# Mutating a nanobody against a bacterial cysteine hydrolase

The target, a bacterial cysteine hydrolase: MTDTALLIIDVQVAIVTGAYREAEVLAAISDMAGRARAAGTPVIYLQHGEDSYEPMRRGAAGWAIHPEVAPHEGDTVIEKTASDGFYQTGLADQIARLGVRRLVICGLQTEFCVDATARAAISHGFDVVLASDAHTTGDAVSPAETTIRHHNYALGHLAHPDHRILVRPSAQIEFVHAGNLG

The starting binder, a nanobody (VHH): QVQLQESGGGLVQPGGSLRLSCAASGFTSSMYSENWVRQAPGEGREWVSSIIGNERLLYYADSVKGRFTIARDNVKNTLYLLMDSLKSDDTAVYYCARKHIMFAFFAEPSYSWGQGTQVTVSS

Predicted complex (target, then binder):
């Protein structure tokens, strides 16, 4: 039984290319994934697709998970079509089957799929650790850096009676197998 | 709000060439894809080509590969479609469009569109 899973959201070629601090975020996610696997922590990928748009269609080069963070054997890949990673996917069932109660969340985009999925996770009864330096976005209404800083603050302060989002630098997140402590 | 204006269309013979331009004004996000889409009379819109990540990723429909080239001029904030070896099947109104990568969710598709420019290929 494992208590924690690593959830890597939409780190795909077309989505991550050009994002703020692209190389550093990819490196942080790659580091966490390696440490998670070494500890026996499940690694789960969400992969976003849109059939009406060729670069994001299943099988397109842009749709592919970025090679720097490619899934390994034993990892789970769940395809989605909404910002909320739980919407009409097997994510909740997969996490429940594994006995997971806590998600470490990273990926893209900060204000869309990361935001929506992190909020949905606490509503589904999971705790969250958001890796503060392992999610990113591009410039839009606000500069990307401002959007990232805002979401680290706001998500870390959501009120919930039973569950929480903790915000931590990726290097400070530990992956331990709860079953091995006995 | 971005505004998009296409130009460069016209009448051309089969085998000919045209360069379409799309001038953009207003805010430009690094997370938009820039696209060419065409619509032949009586048909739906057909995706033609895309740039993602400021020319780091370029995509073409199979029907235009090897004949069309998408490019942009960052100084002029202008998107181009260089069309070579034109065929009668290429006759259409050509639109440039910006699509936010993650915002193109079914319930709320998010394209900003230009008014289009007519390309007619006839012998």
């Amino acid at each position: 039984m494992t208590d924690t899973a690593l959830l890597i959201i939409d780190v795909q070629v077309a989505i991550v290319t050009g994002a703020y601090r692209e190389a550093e975020v990819l490196a942080a996610i790659s580091d966490m994934a390696g440490r998670a696997r070494a500890a026996g922590t499940p690694v789960i990928y969400l992969q976003h697709g849109e059939d009406s748009y060729e670069p994001m269609r299943r099988g397109a080069a842009g749709w592919a998970i970025h090679p720097e963070v490619a899934p390994h054997e034993g990892d789970t890949v769940i395809e989605k079509t909404a910002s909320d990673g739980f919407y009409q996917t097997g994510l909740a069932d997969q996490i429940a089957r594994l006995g997971v109660r806590r998600l470490v969340i990273c990926g893209l985009q900060t204000e869309f799929c990361v935001d929506a999925t992190a909020r949905a996770a606490i509503s589904h009864g999971f705790d969250v650790v958001l890796a503060s330096d392992a999610h990113t976005t591009g410039d839009a209404v606000s500069p990307a850096e401002t959007t990232i800083r805002h979401h680290n603050y706001a998500l870390g302060h959501l009120a919930h009676p039973d569950h929480r989002i903790l915000v931590r630098p990726s290097a400070q997140i530990e992956f331990v197998h709860a079953g091995n402590l006995g | 709000q971005v505004q998009l204006q296409e130009s460069g269309g016209g009448l051309v013979q089969p085998g000919g060439s045209l360069r379409l331009s799309c001038a953009a004004s207003g805010f430009t996000s690094s997370m938009y894809s820039e696209n060419w889409v065409r619509q032949a009379p009586g048909e739906g819109r057909e995706w033609v080509s895309s740039i993602i990540g400021n020319e780091r990723l370029l995509y073409y429909a199979d029907s235009v590969k090897g004949r069309f080239t998408i490019a942009r001029d960052n100084v002029k904030n202008t998107l181009y479609l260089l069309m070579d070896s034109l065929k009668s099947d290429d006759t259409a109104v050509y639109y440039c469009a910006r699509k936010h990568i993650m915002f193109a969710f079914f319930a709320e598709p998010s394209y900003s569109w230009g008014q289009g420019t007519q390309v007619t290929v006839s012998s």

Residues are numbered sequentially along each chain, not by an antibody scheme. All structures and binding effects described here are computed, and none is measured.

The site consists mostly of loops and parts of helices. In the starting model, the binder's CDR2 lies against the target's V13, A14, T17 and P55, while CDR1 meets the target loop from T137 to A140. CDR3 reaches the target's I15, H48, E50, F112 and C113, and both CDR1 and CDR3 touch the target's Y53.

Each mutant is built from, and compared with, the best design so far, called the baseline.

## 1. I52->F

With I52->F in CDR2, the nanobody is predicted to bind more tightly. Isoleucine rests against the target's A14 and P55. Phenylalanine keeps both contacts and also reaches the target's Y53, so its larger, flat ring probably fills this nonpolar space better. The mutant becomes the baseline.

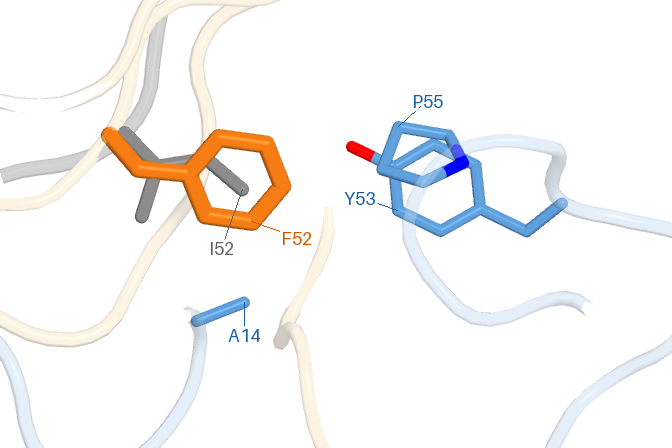
I52->F beside the target's A14, Y53 and P55, with the old side chain gray, the new one orange and target residues blue. In every panel, a dashed line is a polar contact in that particular model; the text follows the consensus of the predictions, so the two can differ.

## 2. S33->V

The CDR1 mutation S33->V scores far below the baseline. Serine forms a hydrogen bond with the target's Y53, whereas the mutant cannot be placed reliably on the target. Valine has no hydroxyl to make that bond, and its branched shape may also crowd the tyrosine. S33 stays.

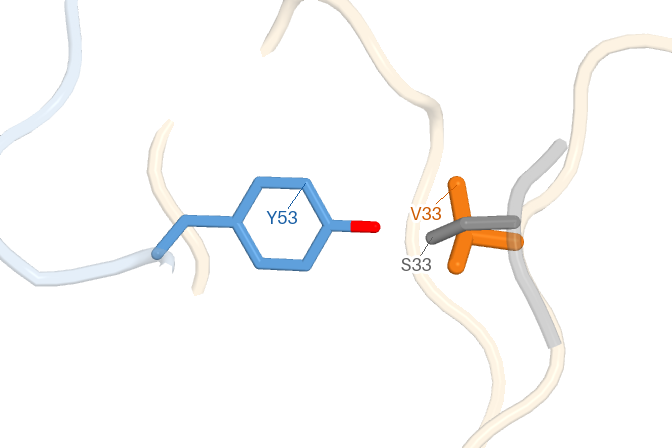
S33->V next to the target's Y53.

## 3. N35->F and S50->Y

Pairing N35->F in CDR1 with S50->Y in CDR2 has a strongly negative predicted effect. Both original residues hydrogen-bond to the target's Y53, and N35 also lies against it. The mutant has no dependable bound structure. Two bulky rings may leave no room for the target's tyrosine, although the harm cannot be assigned to either alone. Neither is kept.

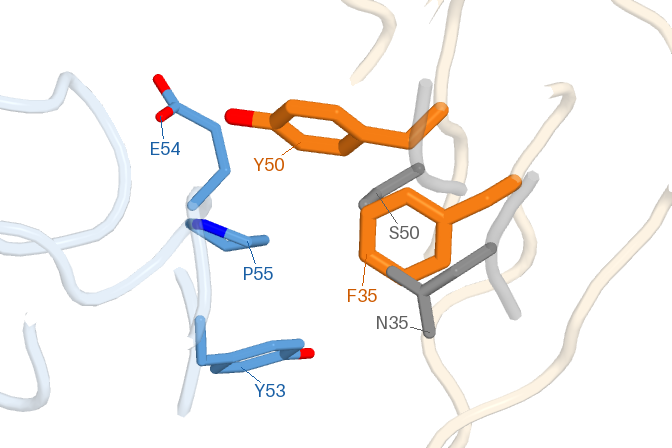
N35->F and S50->Y with the target's Y53, E54 and P55.

## 4. S33->R

The S33->R mutant is predicted to bind more weakly. This CDR1 position gives up its hydrogen bond to the target's Y53 and makes one to the backbone of the target's A14. The substitute bond may explain why flexible arginine costs less than valine, but the small serine bonded to the tyrosine is still preferred and is retained.

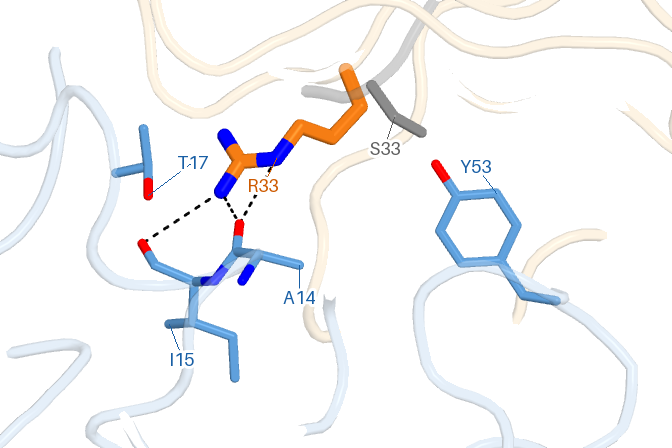
S33->R among the target's A14, I15, T17 and Y53.

## 5. F27->D

F27->D in CDR1 leaves predicted binding essentially unchanged. In the baseline, phenylalanine only grazes the target's A140, and aspartate finds no lasting partner. There seems to be little to lose at this edge of the interface. The baseline keeps F27.

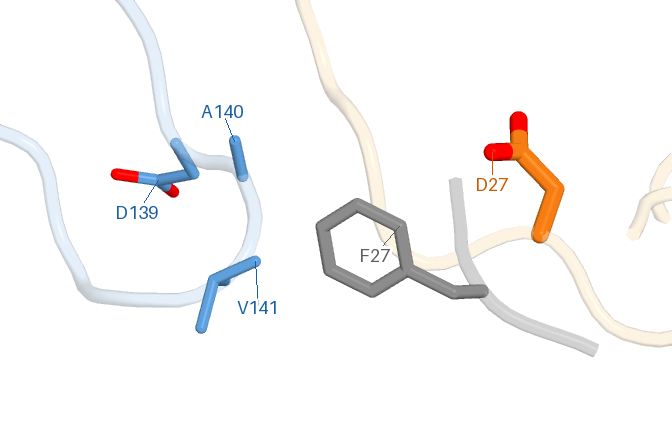
F27->D near the target's D139, A140 and V141.

## 6. F52->A

The predicted effect of F52->A in CDR2 is large and negative. The ring that touches the target's A14, Y53 and P55 is removed, and the model no longer settles on a convincing complex. Alanine's methyl group is presumably too small to span those residues. F52 stays.

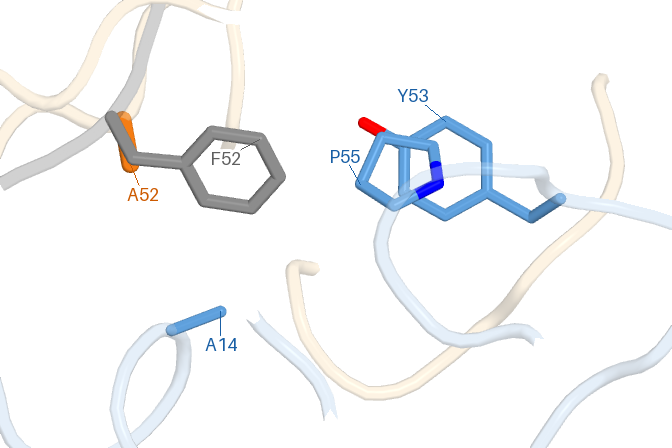
F52->A laid onto the earlier design's pose, with the target's A14, Y53 and P55.

## 7. S50->T

S50->T in CDR2 scores far below the baseline. Serine hydrogen-bonds to the target's Y53, while the mutant's placement is too uncertain to show contacts. Threonine keeps a hydroxyl and adds only a methyl group, which suggests that space is tight or that the hydroxyl needs a precise orientation. Even a conservative mutation can be costly, and this one is dropped.

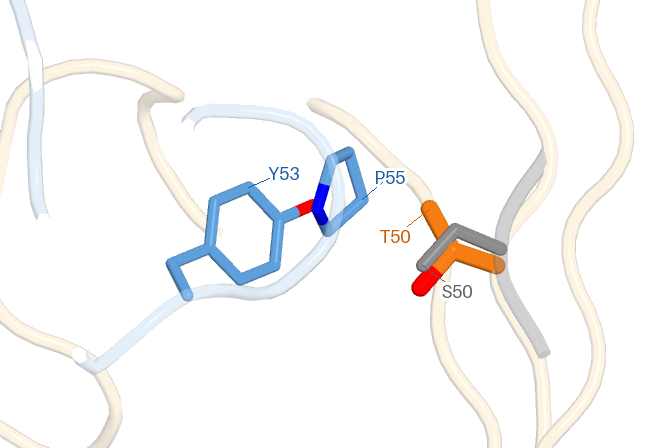
S50->T beside the target's Y53 and P55.

## 8. L57->G and Y59->V

The CDR2 mutant carrying L57->G and Y59->V is predicted to bind much more weakly. In the baseline, L57 covers the target's V13 and T17, and Y59 lies on the target's P55 and G62. No trustworthy arrangement emerges for the mutant. Both mutations remove packing surface, and glycine may also loosen the backbone, but their shares of the loss are unknown. Both are discarded.

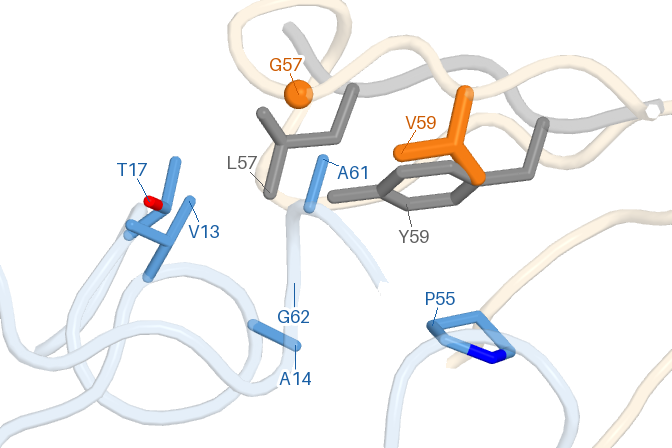
L57->G and Y59->V with target residues including V13, T17, P55 and G62.

## 9. F27->R

F27->R in CDR1 scores about level with the baseline. The faint contact with the target's A140 disappears, and arginine makes no stable contact of its own. The binder's S30 gains a hydrogen bond to the backbone of the target's G18, with no net predicted benefit. Since aromatic, acidic and basic residues fare alike, position 27 probably contributes little. The baseline is unchanged.

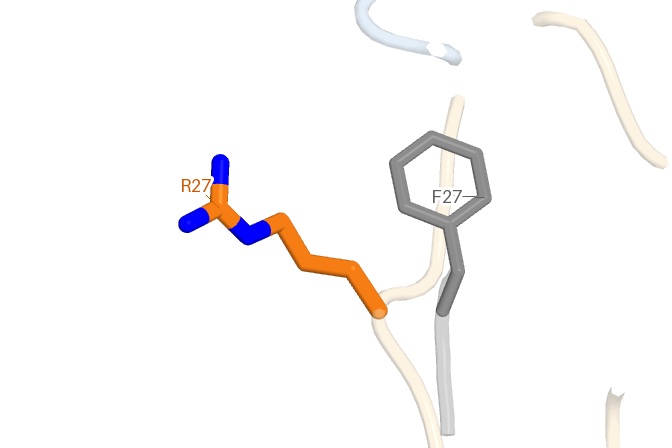
F27->R with the old binder laid onto the new pose and no target residue close enough to be drawn.

## 10. F103->G and Y111->F

Together, F103->G and Y111->F in CDR3 have a positive predicted effect. F103 rests against the target's F112, whereas glycine merely brushes the target's E50. Binder position 111 has no consistent target contact before or after.

Nearby, the binder's F105 now lies against the target's Y53 and forms a hydrogen bond from its own backbone to the target's E50, while the binder's M102 loses touch with the target's Q109. Glycine permits backbone shapes that other residues resist, so the loop may be settling into a better fit, though neither mutation is tested alone. Both enter the baseline.

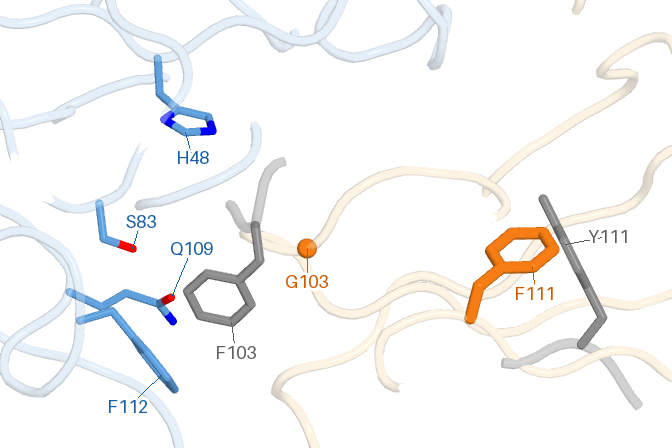
F103->G and Y111->F with the target's H48, S83, Q109 and F112.

## 11. S30->N and F106->Y

Adding S30->N in CDR1 and F106->Y in CDR3 gives a mutant predicted to bind more tightly. Asparagine keeps serine's hydrogen bond to the backbone of the target's D139, adds one to the backbone of the target's G18, and sits against the target's G138. F106 has no regular partner on the target, and tyrosine just reaches the target's S52.

An amide can both donate and accept hydrogen bonds, which suits exposed backbone. That is a plausible source of the gain, but a contribution from Y106 cannot be excluded. Both mutations are carried forward.

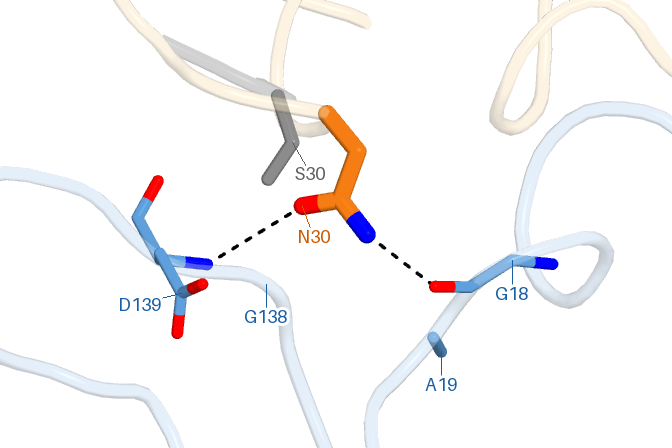
S30->N among the target's G18, A19, G138 and D139.

## 12. F52->P

F52->P in CDR2 scores far below the baseline. Proline holds none of the ring's contacts with the target's A14, Y53 and P55. The binder's W47, S50 and L57 also lose their respective contacts with the target's P55, Y53 and V13. New contacts, from the binder's N54 to the target's T17 and the binder's I101 to the target's M56, do not appear to compensate. Proline probably both leaves a gap and distorts CDR2, and it is not kept.

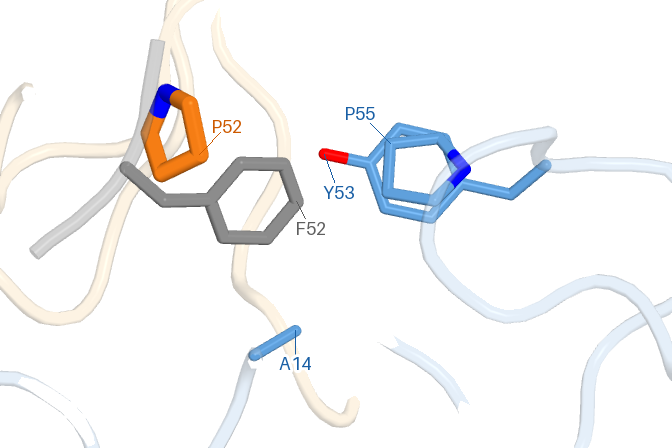
F52->P beside the target's A14, Y53 and P55.

## 13. F52->Y

With F52->Y, the nanobody is predicted to bind much more weakly. Tyrosine still touches the target's A14 and P55 but loses its Y53. Meanwhile the binder's L57 reaches the target's A14, and the binder's Y59 hydrogen-bonds to the backbone of the target's G62.

The contacts alone do not explain so large a drop, since isoleucine also lacks the Y53 contact. The added hydroxyl may be hard to accommodate in a snug, nonpolar space. F52 remains.

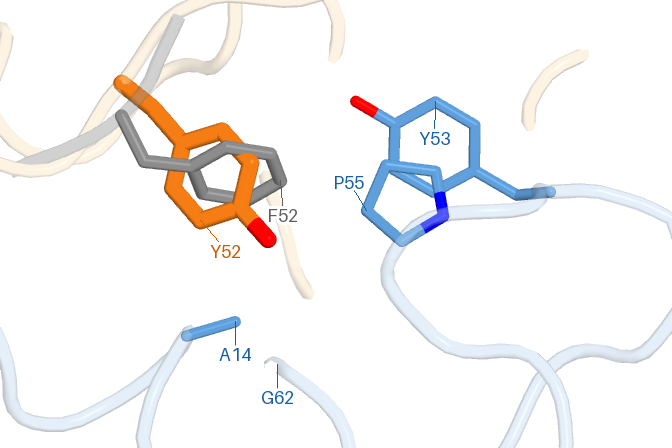
F52->Y with the target's A14, Y53, P55 and G62.

## 14. M31->F

For M31->F in CDR1, the predicted effect is negative. Methionine nestles among the target's Q109, F112, G138 and A140, while phenylalanine keeps no stable contact. The binder also loses hydrogen bonds from S29 and S50 to the target's D139 and Y53, and its Y59 leaves the target's P55, although its M102 and F111 gain contacts with the target's M56 and Y53. A flexible chain seems to fit where a rigid ring cannot. M31 is retained.

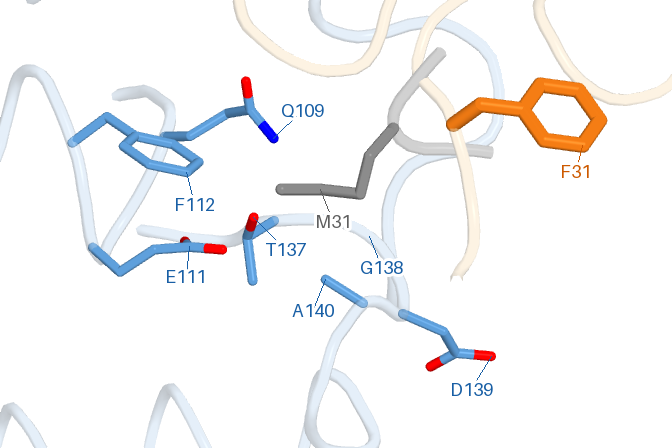
M31->F with target residues including Q109, F112, G138 and A140.

## 15. R56->Y

R56->Y in CDR2 has a strongly negative predicted effect. Arginine lies along the target's T17 and forms a salt bridge with the target's E22, and tyrosine does neither. The binder's M31 also loses the target's F112 and A140, while the binder's Y59 gains a hydrogen bond to the target's G62 backbone. Losing the charge pair is a likely cause of the drop, and R56 stays.

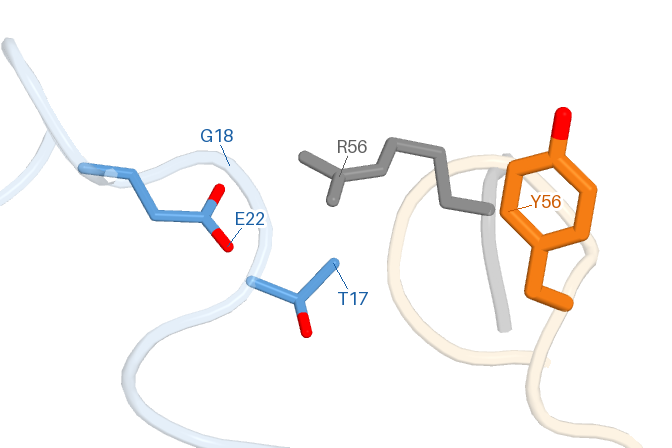
R56->Y near the target's T17, G18 and E22.

## 16. G53->Q and N54->T

The CDR2 pair G53->Q and N54->T scores below the baseline. Before and after, these positions only skim the target around T17 and G18. The binder's Y59 gains a hydrogen bond to the target's G62 backbone, and the binder's M31 loses the target's A140. These small shifts do not clearly explain the result. Glycine and asparagine often suit tight turns, so replacing them may strain the loop. Neither mutation is kept.

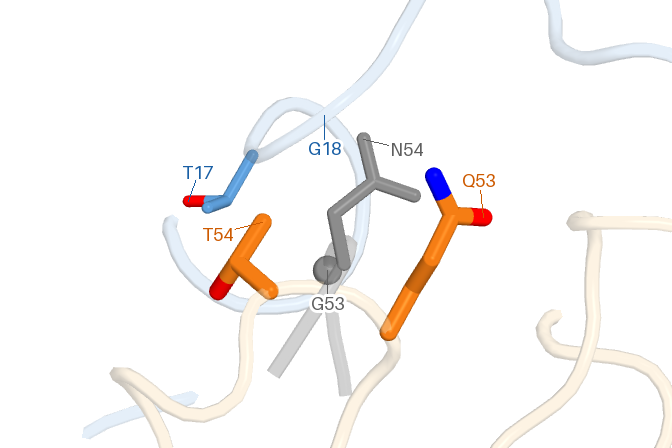
G53->Q and N54->T beside the target's T17 and G18.

## The resulting design

The best design is mutant 11, which carries S30->N, I52->F, F103->G, F106->Y and Y111->F. It is predicted to bind much more tightly than the starting nanobody, and its interface is modelled with moderate confidence.

Its sequence: QVQLQESGGGLVQPGGSLRLSCAASGFTSNMYSENWVRQAPGEGREWVSSIFGNERLLYYADSVKGRFTIARDNVKNTLYLLMDSLKSDDTAVYYCARKHIMGAFYAEPSFSWGQGTQVTVSS

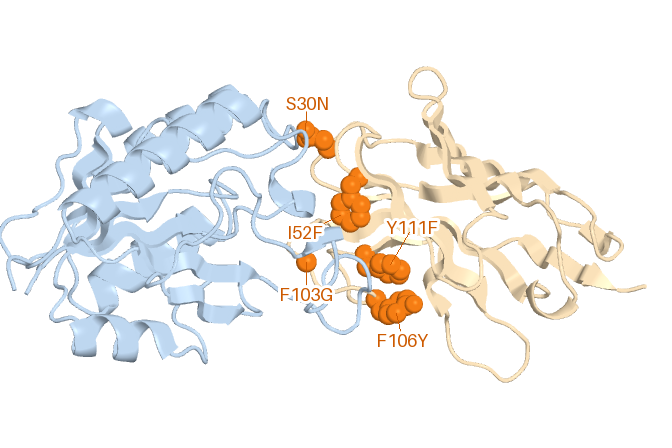
The whole final complex, with the target pale blue, the binder pale orange and the side chains that differ from the start as orange spheres.

## What this target wants from a binder

The predictions favor a close fit around the target's Y53. The binder's small polar S33, N35 and S50 hydrogen-bond to it, and the binder's F52, K99 and F105 lie against it. Every mutant that enlarges one of the three polar residues scores lower. At binder position 52, phenylalanine is preferred to isoleucine and strongly preferred to alanine, proline or tyrosine.

Around that center, the models favor a positive charge at binder position 56 facing the target's E22, and a flexible methionine at 31. Judged as pairs, they also favor the large side chains of L57 and Y59, G103 with F111, and N30 with Y106. Binder position 27 appears indifferent to the residues tried.

The changes to avoid, on these predictions, are crowding the polar residues around the target's Y53, shrinking the CDR2 packing surface, removing the salt bridge, putting a rigid ring at binder position 31, and replacing the binder's G53 and N54 together.